The target was the UPF0102 protein E6J33_05565 from Chloroflexota, or possibly one domain of it.

Target sequence: MKHSVDNKTTDIQRKPRGARQGLGRTGERLAAEELARLGYRILEQNFRCSQGEIDLVAEDEHDLIFVEVKTRRGNAYGLPEEAVTYRKRQKLVQVASCYLDLHACSERSWRIDVVAVQLSKGGKPEEIRVYQHAVTE

Starting minibinder sequence: GLPEEERKRIIYQIRTVENAQADAKKGLEEAKKEKERLEKMGKSKKTEKKLKDAKNEIKEYKIILKNAAKLLRIALKRLAQ

Modelled complex:
């Protein structure tokens, strides 16, 4: 087994980050685990290009799926479309375009989903919901 | 013709791109108005910086619209099969 710790899910916890960023990384890990449990194949985490970034890239039998993860702690819940701003919608489409060009798969079917991760006040997972086509509104 | 479920997936993809395109068209119009407003003001370091930012925004929206048009053409071609 290779020690590519800095290259593979290396905790960037050494970075000076606030608790909110740590919460987001926990939510992204939980979202990836839930998507894998549901039968999705996770292709990439934290994809970045000049147009922006996306939390997860996954696929199912038919689609490439660009996933935005929203993590909340405590009592608040919201619908995914309320959690994704219109400005973010433009960025997600640009990141999708960038990925499709980079991998020469522009004719492949794709969509954008949101995964909502609800944590208890103590930080334990309470609920994870997948909202397909969450930015078509 | 395409299977019904594949057609539905393409239509959702088209809606996603059309919504982003509409957002970008609105943003482009707003950036152009801000550029015109700034061009009518006297020169200052603050005004010149804001004008540069508005011009960059216009460039970015034009890129978004070009990419959206490409994605729509591809999706529409697939739908016509």
């Amino acid at each position: 087994m290779k020690h590519s710790v800095d290259n593979k899910t290396t905790d960037i916890q050494r970075k000076p980050r606030g608790a909110r960023q740590g919460l987001g990384r926990t939510g992204e890990r939980l979202a990836a685990e839930e998507l894998a449990r549901l039968g999705y194949r996770i292709l990439e985490q934290n994809f970045r290009c000049s147009q922006g970034e996306i939390d997860l890239v996954a696929e199912d039998e038919h689609d490439l799926i660009f996933v935005e993860v929203k993590t909340r702690r405590g009592n608040a819940y919201g619908l995914p479309e309320e959690a994704v701003t219109y400005r973010k919608r433009q960025k997600l489409v640009q990141v999708a375009s960038c990925y499709l060009d980079l991998h020469a798969c522009s004719e492949r079917s794709w969509r954008i989903d949101v995964v909502a991760v609800q944590l208890s006040k103590g930080g334990k997972p309470e609920e994870i919901r997948v909202y397909q086509h969450a930015v078509t509104e | 013709g395409l299977p019904e479920e594949e057609r539905k997936r393409i239509i959702y993809q088209i809606r996603t791109v059309e919504n982003a395109q509409a957002d970008a068209k609105k943003g482009l119009e707003e950036a152009k108005k801000e550029k015109e407003r700034l061009e009518k003001m006297g020169k200052s370091k603050k005004t010149e910086k804001k004008l540069k930012d508005a011009k960059n925004e216009i460039k970015e929206y034009k890129i978004i619209l070009k990419n959206a048009a490409k994605l729509l053409r591809i999706a529409l071609k697939r739908l016509a099969q």

All structures and binding outcomes described here were computed rather than measured.

The first mutant combined Ile63Lys, Asn67Ala and Ile74Val in the binder's second helix, and was predicted to bind more potently than the starting design. Ala67 gave up a hydrogen bond to target Gln94, while Val74 kept contact with target Glu107 but left Ser106. Lys63, like the isoleucine before it, only grazed the target. These contacts did not explain the gain, and no single mutation could be credited. All three entered the baseline, the design on which the next mutant was built.

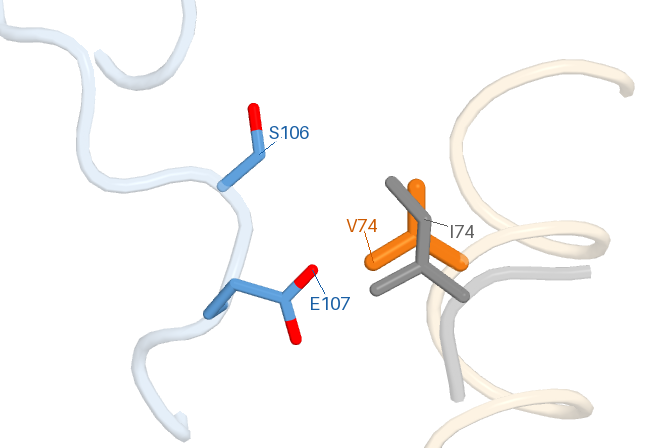
Ile74Val beside target Ser106 and Glu107, with the old side chain gray, the new one orange and target residues blue. Dashes in these pictures mark polar contacts in a single prediction; a bond that most other predictions lack is treated as absent in the text.

Asp23Gly, in the first helix, made the binder stick more tightly in the prediction. The aspartate had lain against target Tyr86 and Gln90 and formed a salt bridge with Arg89. Glycine instead hydrogen-bonded to Tyr86 and Gln90 through its backbone, and binder Glu60 gained a salt bridge to target Lys91. Removing the side chain may have let the helices settle closer to the target. The mutation was kept.

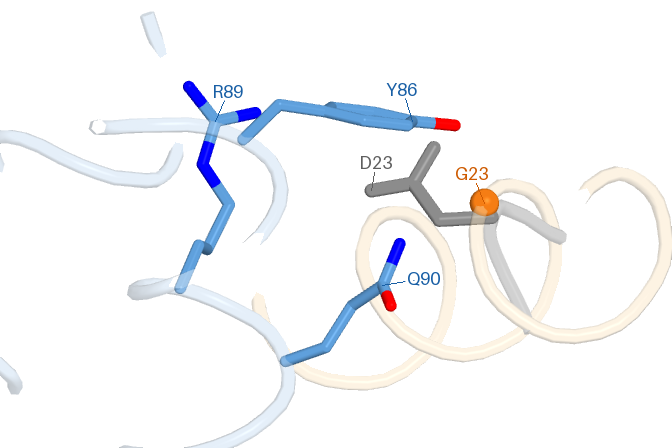
Asp23Gly with target Tyr86, Arg89 and Gln90.

With Arg9Tyr, predicted binding deteriorated sharply, and the baseline stood. Tyrosine still rested on target His62 and added a hydrogen bond to it, but lost arginine's salt bridge to target Asp63. A rigid, neutral ring may have suited this acidic loop less well than a flexible, positive side chain.

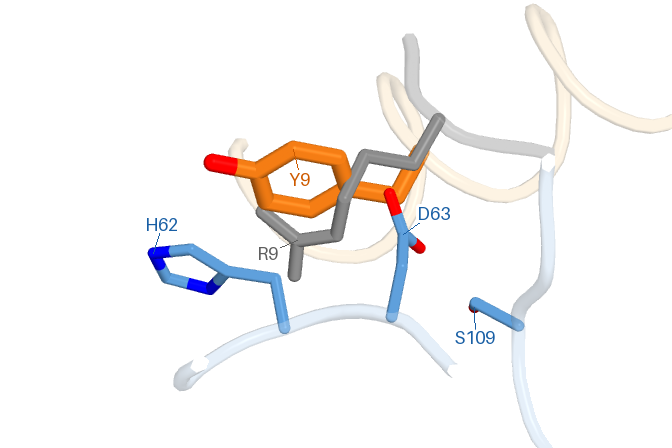
Arg9Tyr with target His62, Asp63 and Ser109.

Ile64Thr was predicted to render the binder more potent than the baseline. Isoleucine had packed against target Gln90 and Gln94; threonine kept the former contact and hydrogen-bonded to the latter. Binder Glu60 also gained hydrogen bonds to target Gln94, and binder Tyr61 settled against target Gln90. A small polar residue apparently satisfied this amide-rich surface while leaving room for its neighbors. Thr64 joined the baseline.

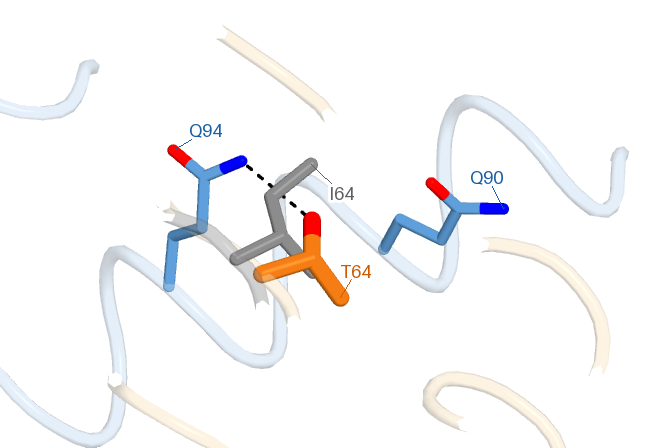
Ile64Thr with target Gln90 and Gln94.

Arg78Lys left the modelled binder sticking about as before and was not adopted. Lysine preserved arginine's packing on target Glu107 and the hydrogen bond to its backbone, and also reached the backbone of Arg108. Either long, positive side chain seemed adequate here.

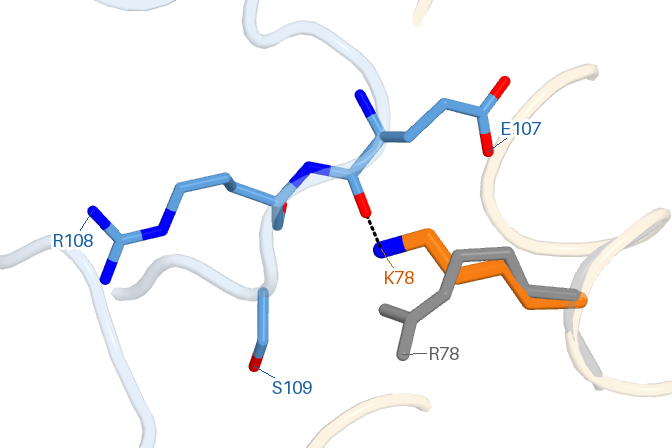
Arg78Lys with target Glu107, Arg108 and Ser109, the old binder laid onto the new pose.

For Tyr12Glu, Thr64Ile and Val74Lys together, predicted binding fell far below the baseline. Glu12 scarcely reached target His133, where tyrosine had packed, and Lys74 shifted from target Glu107 to Ser106. Ile64 lost the hydrogen bond to target Gln94, and the neighboring contacts that had arrived with threonine disappeared. That reversal probably contributed, although the other mutations may have added to the loss. None was kept.

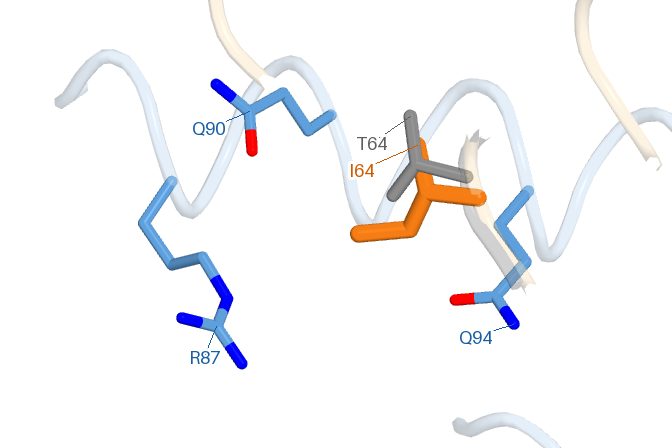
Thr64Ile with target Arg87, Gln90 and Gln94.

Ala67Val was predicted to leave the binder about equally potent, so alanine stayed. Valine packed against target Val93, which alanine had only brushed, while binder Arg9 lost its salt bridge to target Asp63. Either these changes offset each other or neither mattered much.

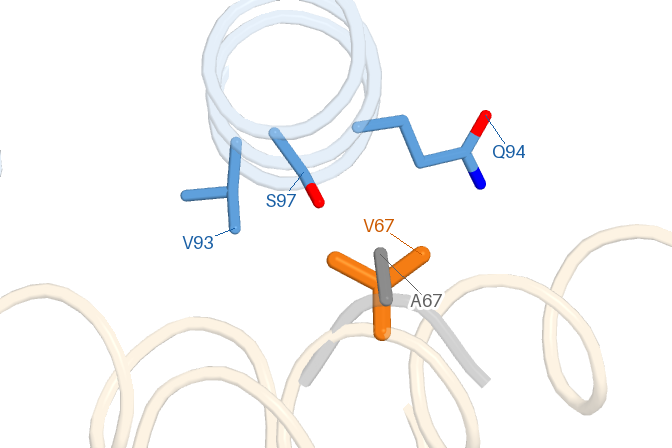
Ala67Val with target Val93, Gln94 and Ser97.

Together, Gln13Phe, Arg15Tyr and Tyr61Trp made the binder stick far less tightly in the prediction and were discarded. In the baseline, Gln13 hydrogen-bonded to the backbone of target Trp110, Arg15 skimmed target Glu137, and Tyr61 lay on target Arg87 and Gln90. The mutant could not be placed reliably, so its contacts were unknown, although a phenylalanine side chain could not have supplied glutamine's hydrogen bond.

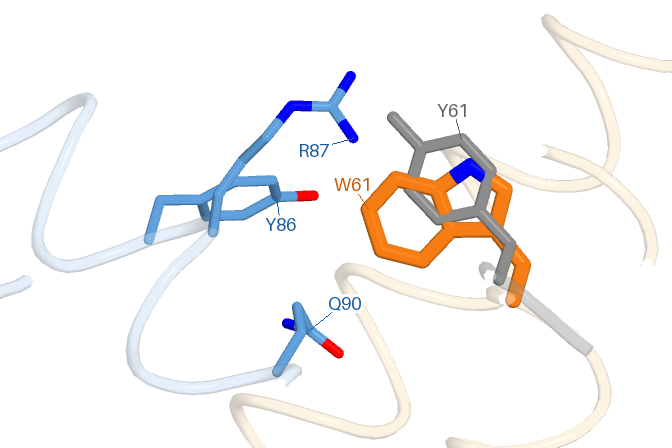
Tyr61Trp with target Tyr86, Arg87 and Gln90.

With Tyr12Leu, predicted binding persisted essentially unchanged, as did the baseline. Leucine maintained the packing on target His133 and extended it to Thr136, suggesting that this contact did not require an aromatic ring.

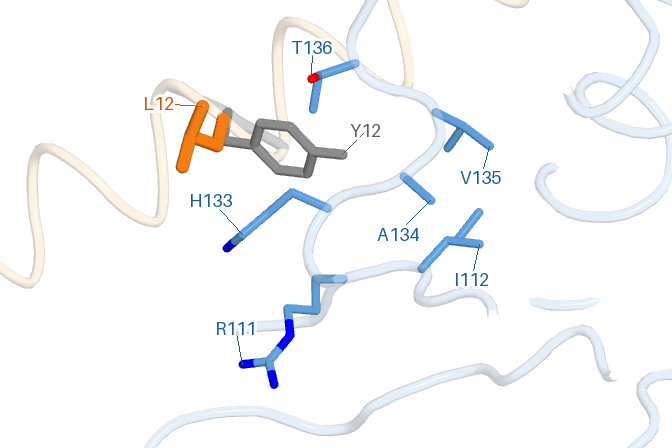
Tyr12Leu with the target surface around His133, Val135 and Thr136.

Gln13His was predicted to render the binder far less potent and was rejected. Histidine still packed on target Trp110 and hydrogen-bonded to it, but no longer to its backbone; binder Arg9 also lost its salt bridge. Because backbone groups in a strand have little freedom to move, glutamine's particular reach and geometry may have been important.

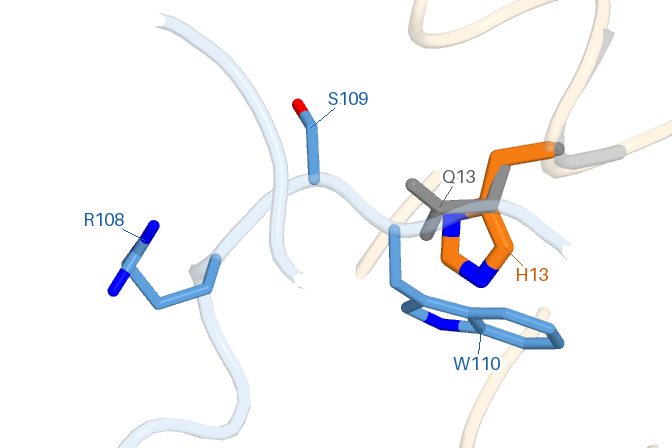
Gln13His with target Arg108, Ser109 and Trp110.

Combining Gln13His with Glu57Lys and Ala67Leu made the modelled binder stick far less tightly, and the set was dropped. Binder Glu57 had lightly touched target Arg87, as Ala67 had target Val93, Gln94 and Ser97. No dependable bound arrangement emerged to show the new contacts, but Gln13His, already damaging alone, could have accounted for the loss.

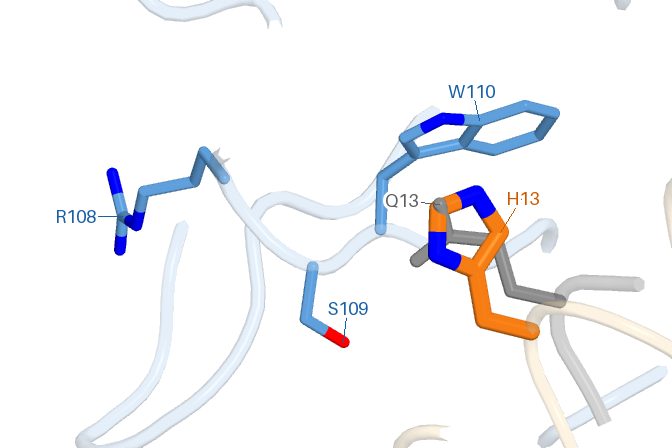
Gln13His beside target Arg108, Ser109 and Trp110.

With Thr64Gln, predicted binding deteriorated, so threonine remained. Glutamine packed against and hydrogen-bonded to target Gln90 and Gln94, a locally richer arrangement. However, binder Glu60 lost its backbone hydrogen bond to target Gln94, binder Tyr61 left target Gln90, and binder Arg9 lost its salt bridge. The longer side chain seemed to gain its contacts at the expense of others.

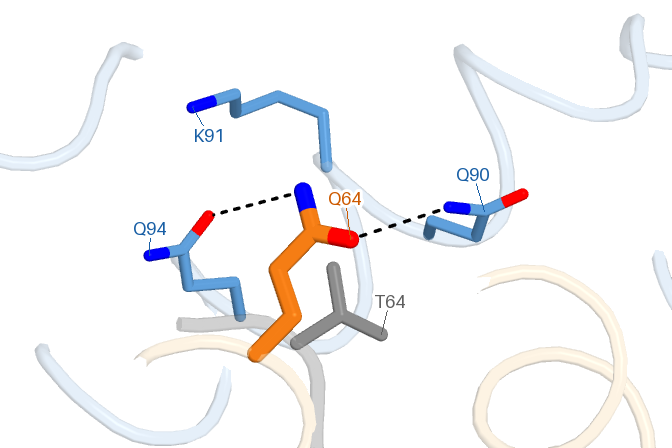
Thr64Gln with target Gln90, Lys91 and Gln94.

Asn19Asp left predicted potency near the baseline and was not retained. Asparagine had made only glancing contact with target Val135 and Glu137, whereas aspartate packed on Val135 and paired with target Arg89. The cost of stripping water from the charges may have cancelled the benefit of this salt bridge.

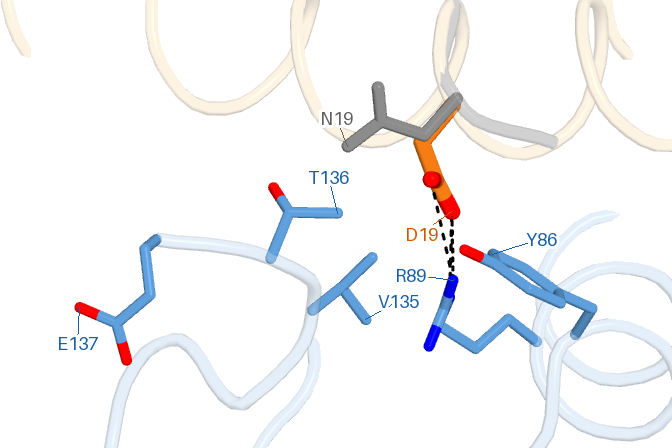
Asn19Asp with target Tyr86, Arg89, Val135, Thr136 and Glu137.

The mutant carrying Gly23Ser, Ala67Gln and Arg78Ser was predicted to stick far less tightly and was set aside. Ser23 leaned on target Tyr86 and Gln67 hydrogen-bonded to target Gln51, but Ser78 lost arginine's hold on target Glu107. Binder Ala20 also left target Gln90, and binder Glu60 lost its side-chain bonds to target Lys91 and Gln94. Added bulk at positions 23 and 67, lost reach at 78, or both could have been responsible.

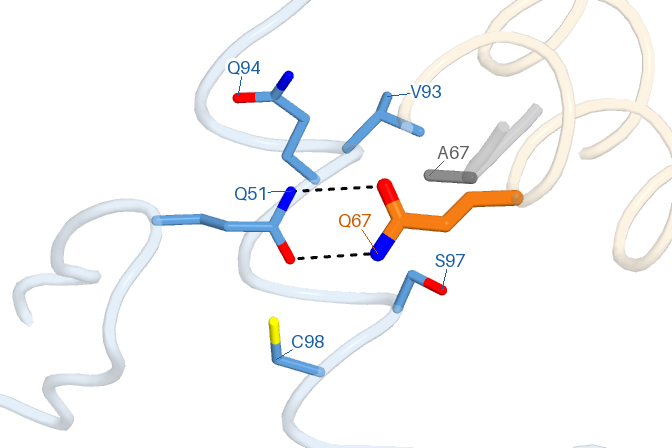
Ala67Gln with target Gln51, Val93, Gln94, Ser97 and Cys98.

For Tyr12Asn, Lys25Glu and Tyr61His, predicted binding held about level, and the baseline was retained. Asn12 still lay against target His133, and His61 traded packing on target Arg87 and Gln90 for a hydrogen bond to Gln90. Binder position 25 made no lasting target contact with either charge.

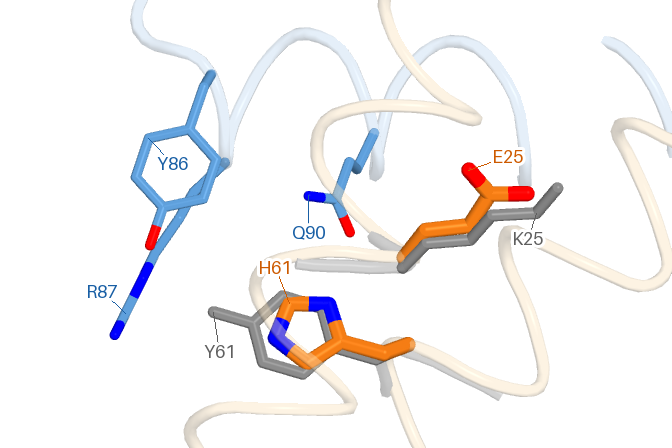
Tyr61His and Lys25Glu, with target Tyr86, Arg87 and Gln90.

Val74Glu was predicted to leave the binder about as potent as the baseline and was not carried forward. Its contact moved from target Glu107 to Ser106, while binder Arg78 gained packing on target Ser109. There was apparently room for a negative charge even near the target's glutamate.

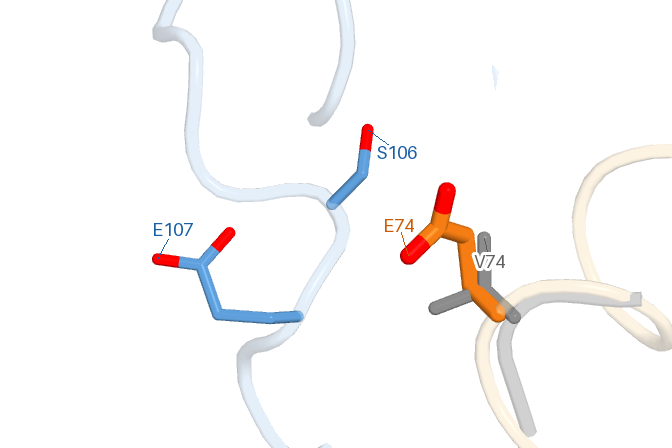
Val74Glu with target Ser106 and Glu107.

Val74Ile, a return to the starting residue, left the modelled binder sticking much as before, so valine stayed. Isoleucine regained contact with target Ser106 alongside Glu107. Binder Arg9 lost its salt bridge without evident penalty, which suggested that the bridge alone did not explain the Arg9Tyr result.

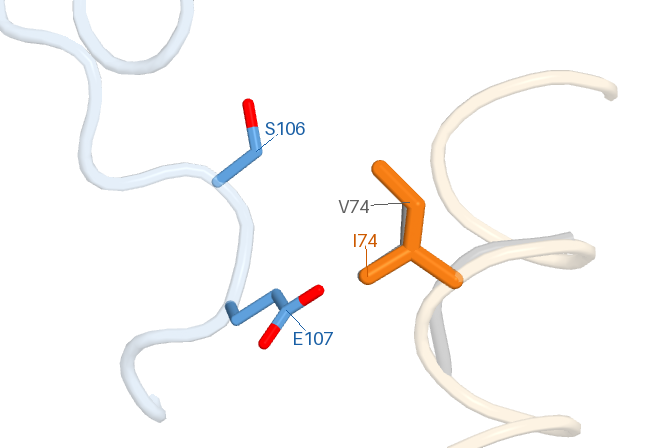
Val74Ile with target Ser106 and Glu107.

With Thr64Lys, predicted binding deteriorated greatly, and the mutation was rejected. Lysine lay against target Gln94 but lost threonine's hydrogen bond to it and the contact with Gln90. Binder Glu60 lost its salt bridge to target Lys91 and its backbone hydrogen bond to Gln94. Excess length, perhaps with repulsion from Lys91, was a plausible cause.

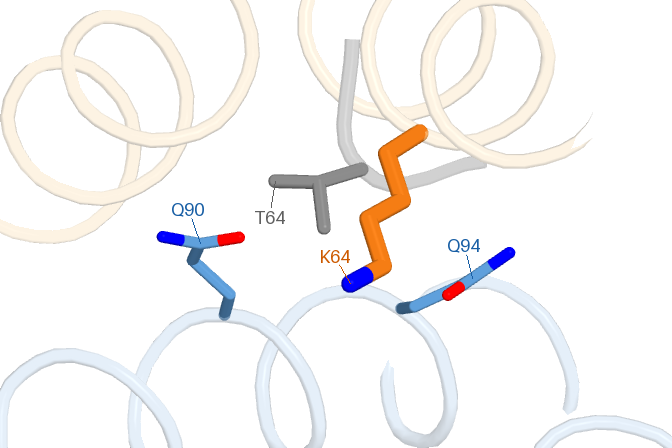
Thr64Lys with target Gln90 and Gln94.

Ala20Ile, Tyr61Ile and Ala67Gly were together predicted to render the binder far less potent and were not kept. Ile20 stayed on target Val93 but exchanged Gln90 for Arg89, while Ile61 and Gly67 made no sustained target contact. Binder Glu60 and Lys63 also lost interactions with target Gln94. Crowding at position 20, lost packing at 61 or a helix loosened by glycine could each have contributed.

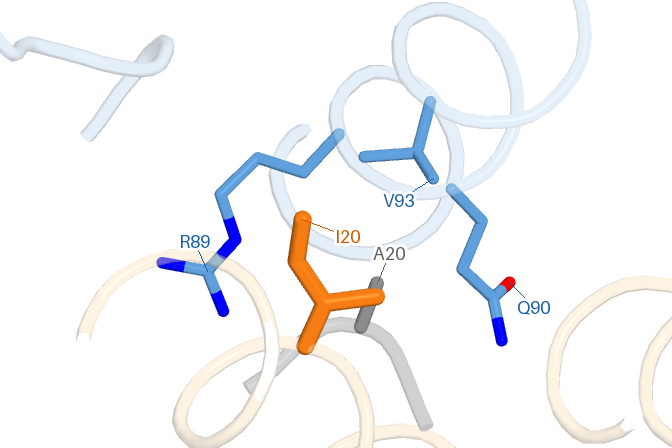
Ala20Ile with target Arg89, Gln90 and Val93.

The best design overall carried Asp23Gly, Ile63Lys, Ile64Thr, Asn67Ala and Ile74Val. It was predicted to bind far better than the starting design, with a confidently modelled interface.

Final sequence: GLPEEERKRIIYQIRTVENAQAGAKKGLEEAKKEKERLEKMGKSKKTEKKLKDAKNEIKEYKKTLKAAAKLLRVALKRLAQ

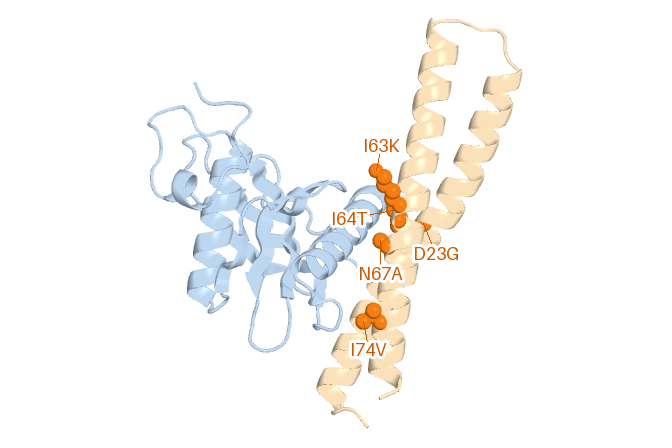
The final complex, with the target pale blue, the binder pale orange and side chains that differ from the start as orange spheres.

On the binder's first helix, the predictions favored Gln13 bonded to the backbone of target Trp110, Arg9 beside target His62 and Asp63, and glycine at position 23. On the second, they favored small, polar Thr64 against target Gln90 and Gln94, with binder Glu60 free to engage target Lys91 and Gln94. Binder Thr16, Val17 and Leu71 packed around target Trp110, and binder Lys70 paired with target Asp101, although none of these was varied. Binder position 78 accepted arginine or lysine to reach the backbone of target Glu107, position 67 accepted alanine or valine, and positions 12, 19 and 74 were comparatively tolerant.

The predictions disfavored tyrosine at binder position 9, histidine at 13, aspartate at 23, and a longer or purely hydrophobic side chain at 64. Above all, they favored compact residues at 23 and 64, facing the target helix, where an extra local contact appeared to matter less than the fit of the surrounding interface.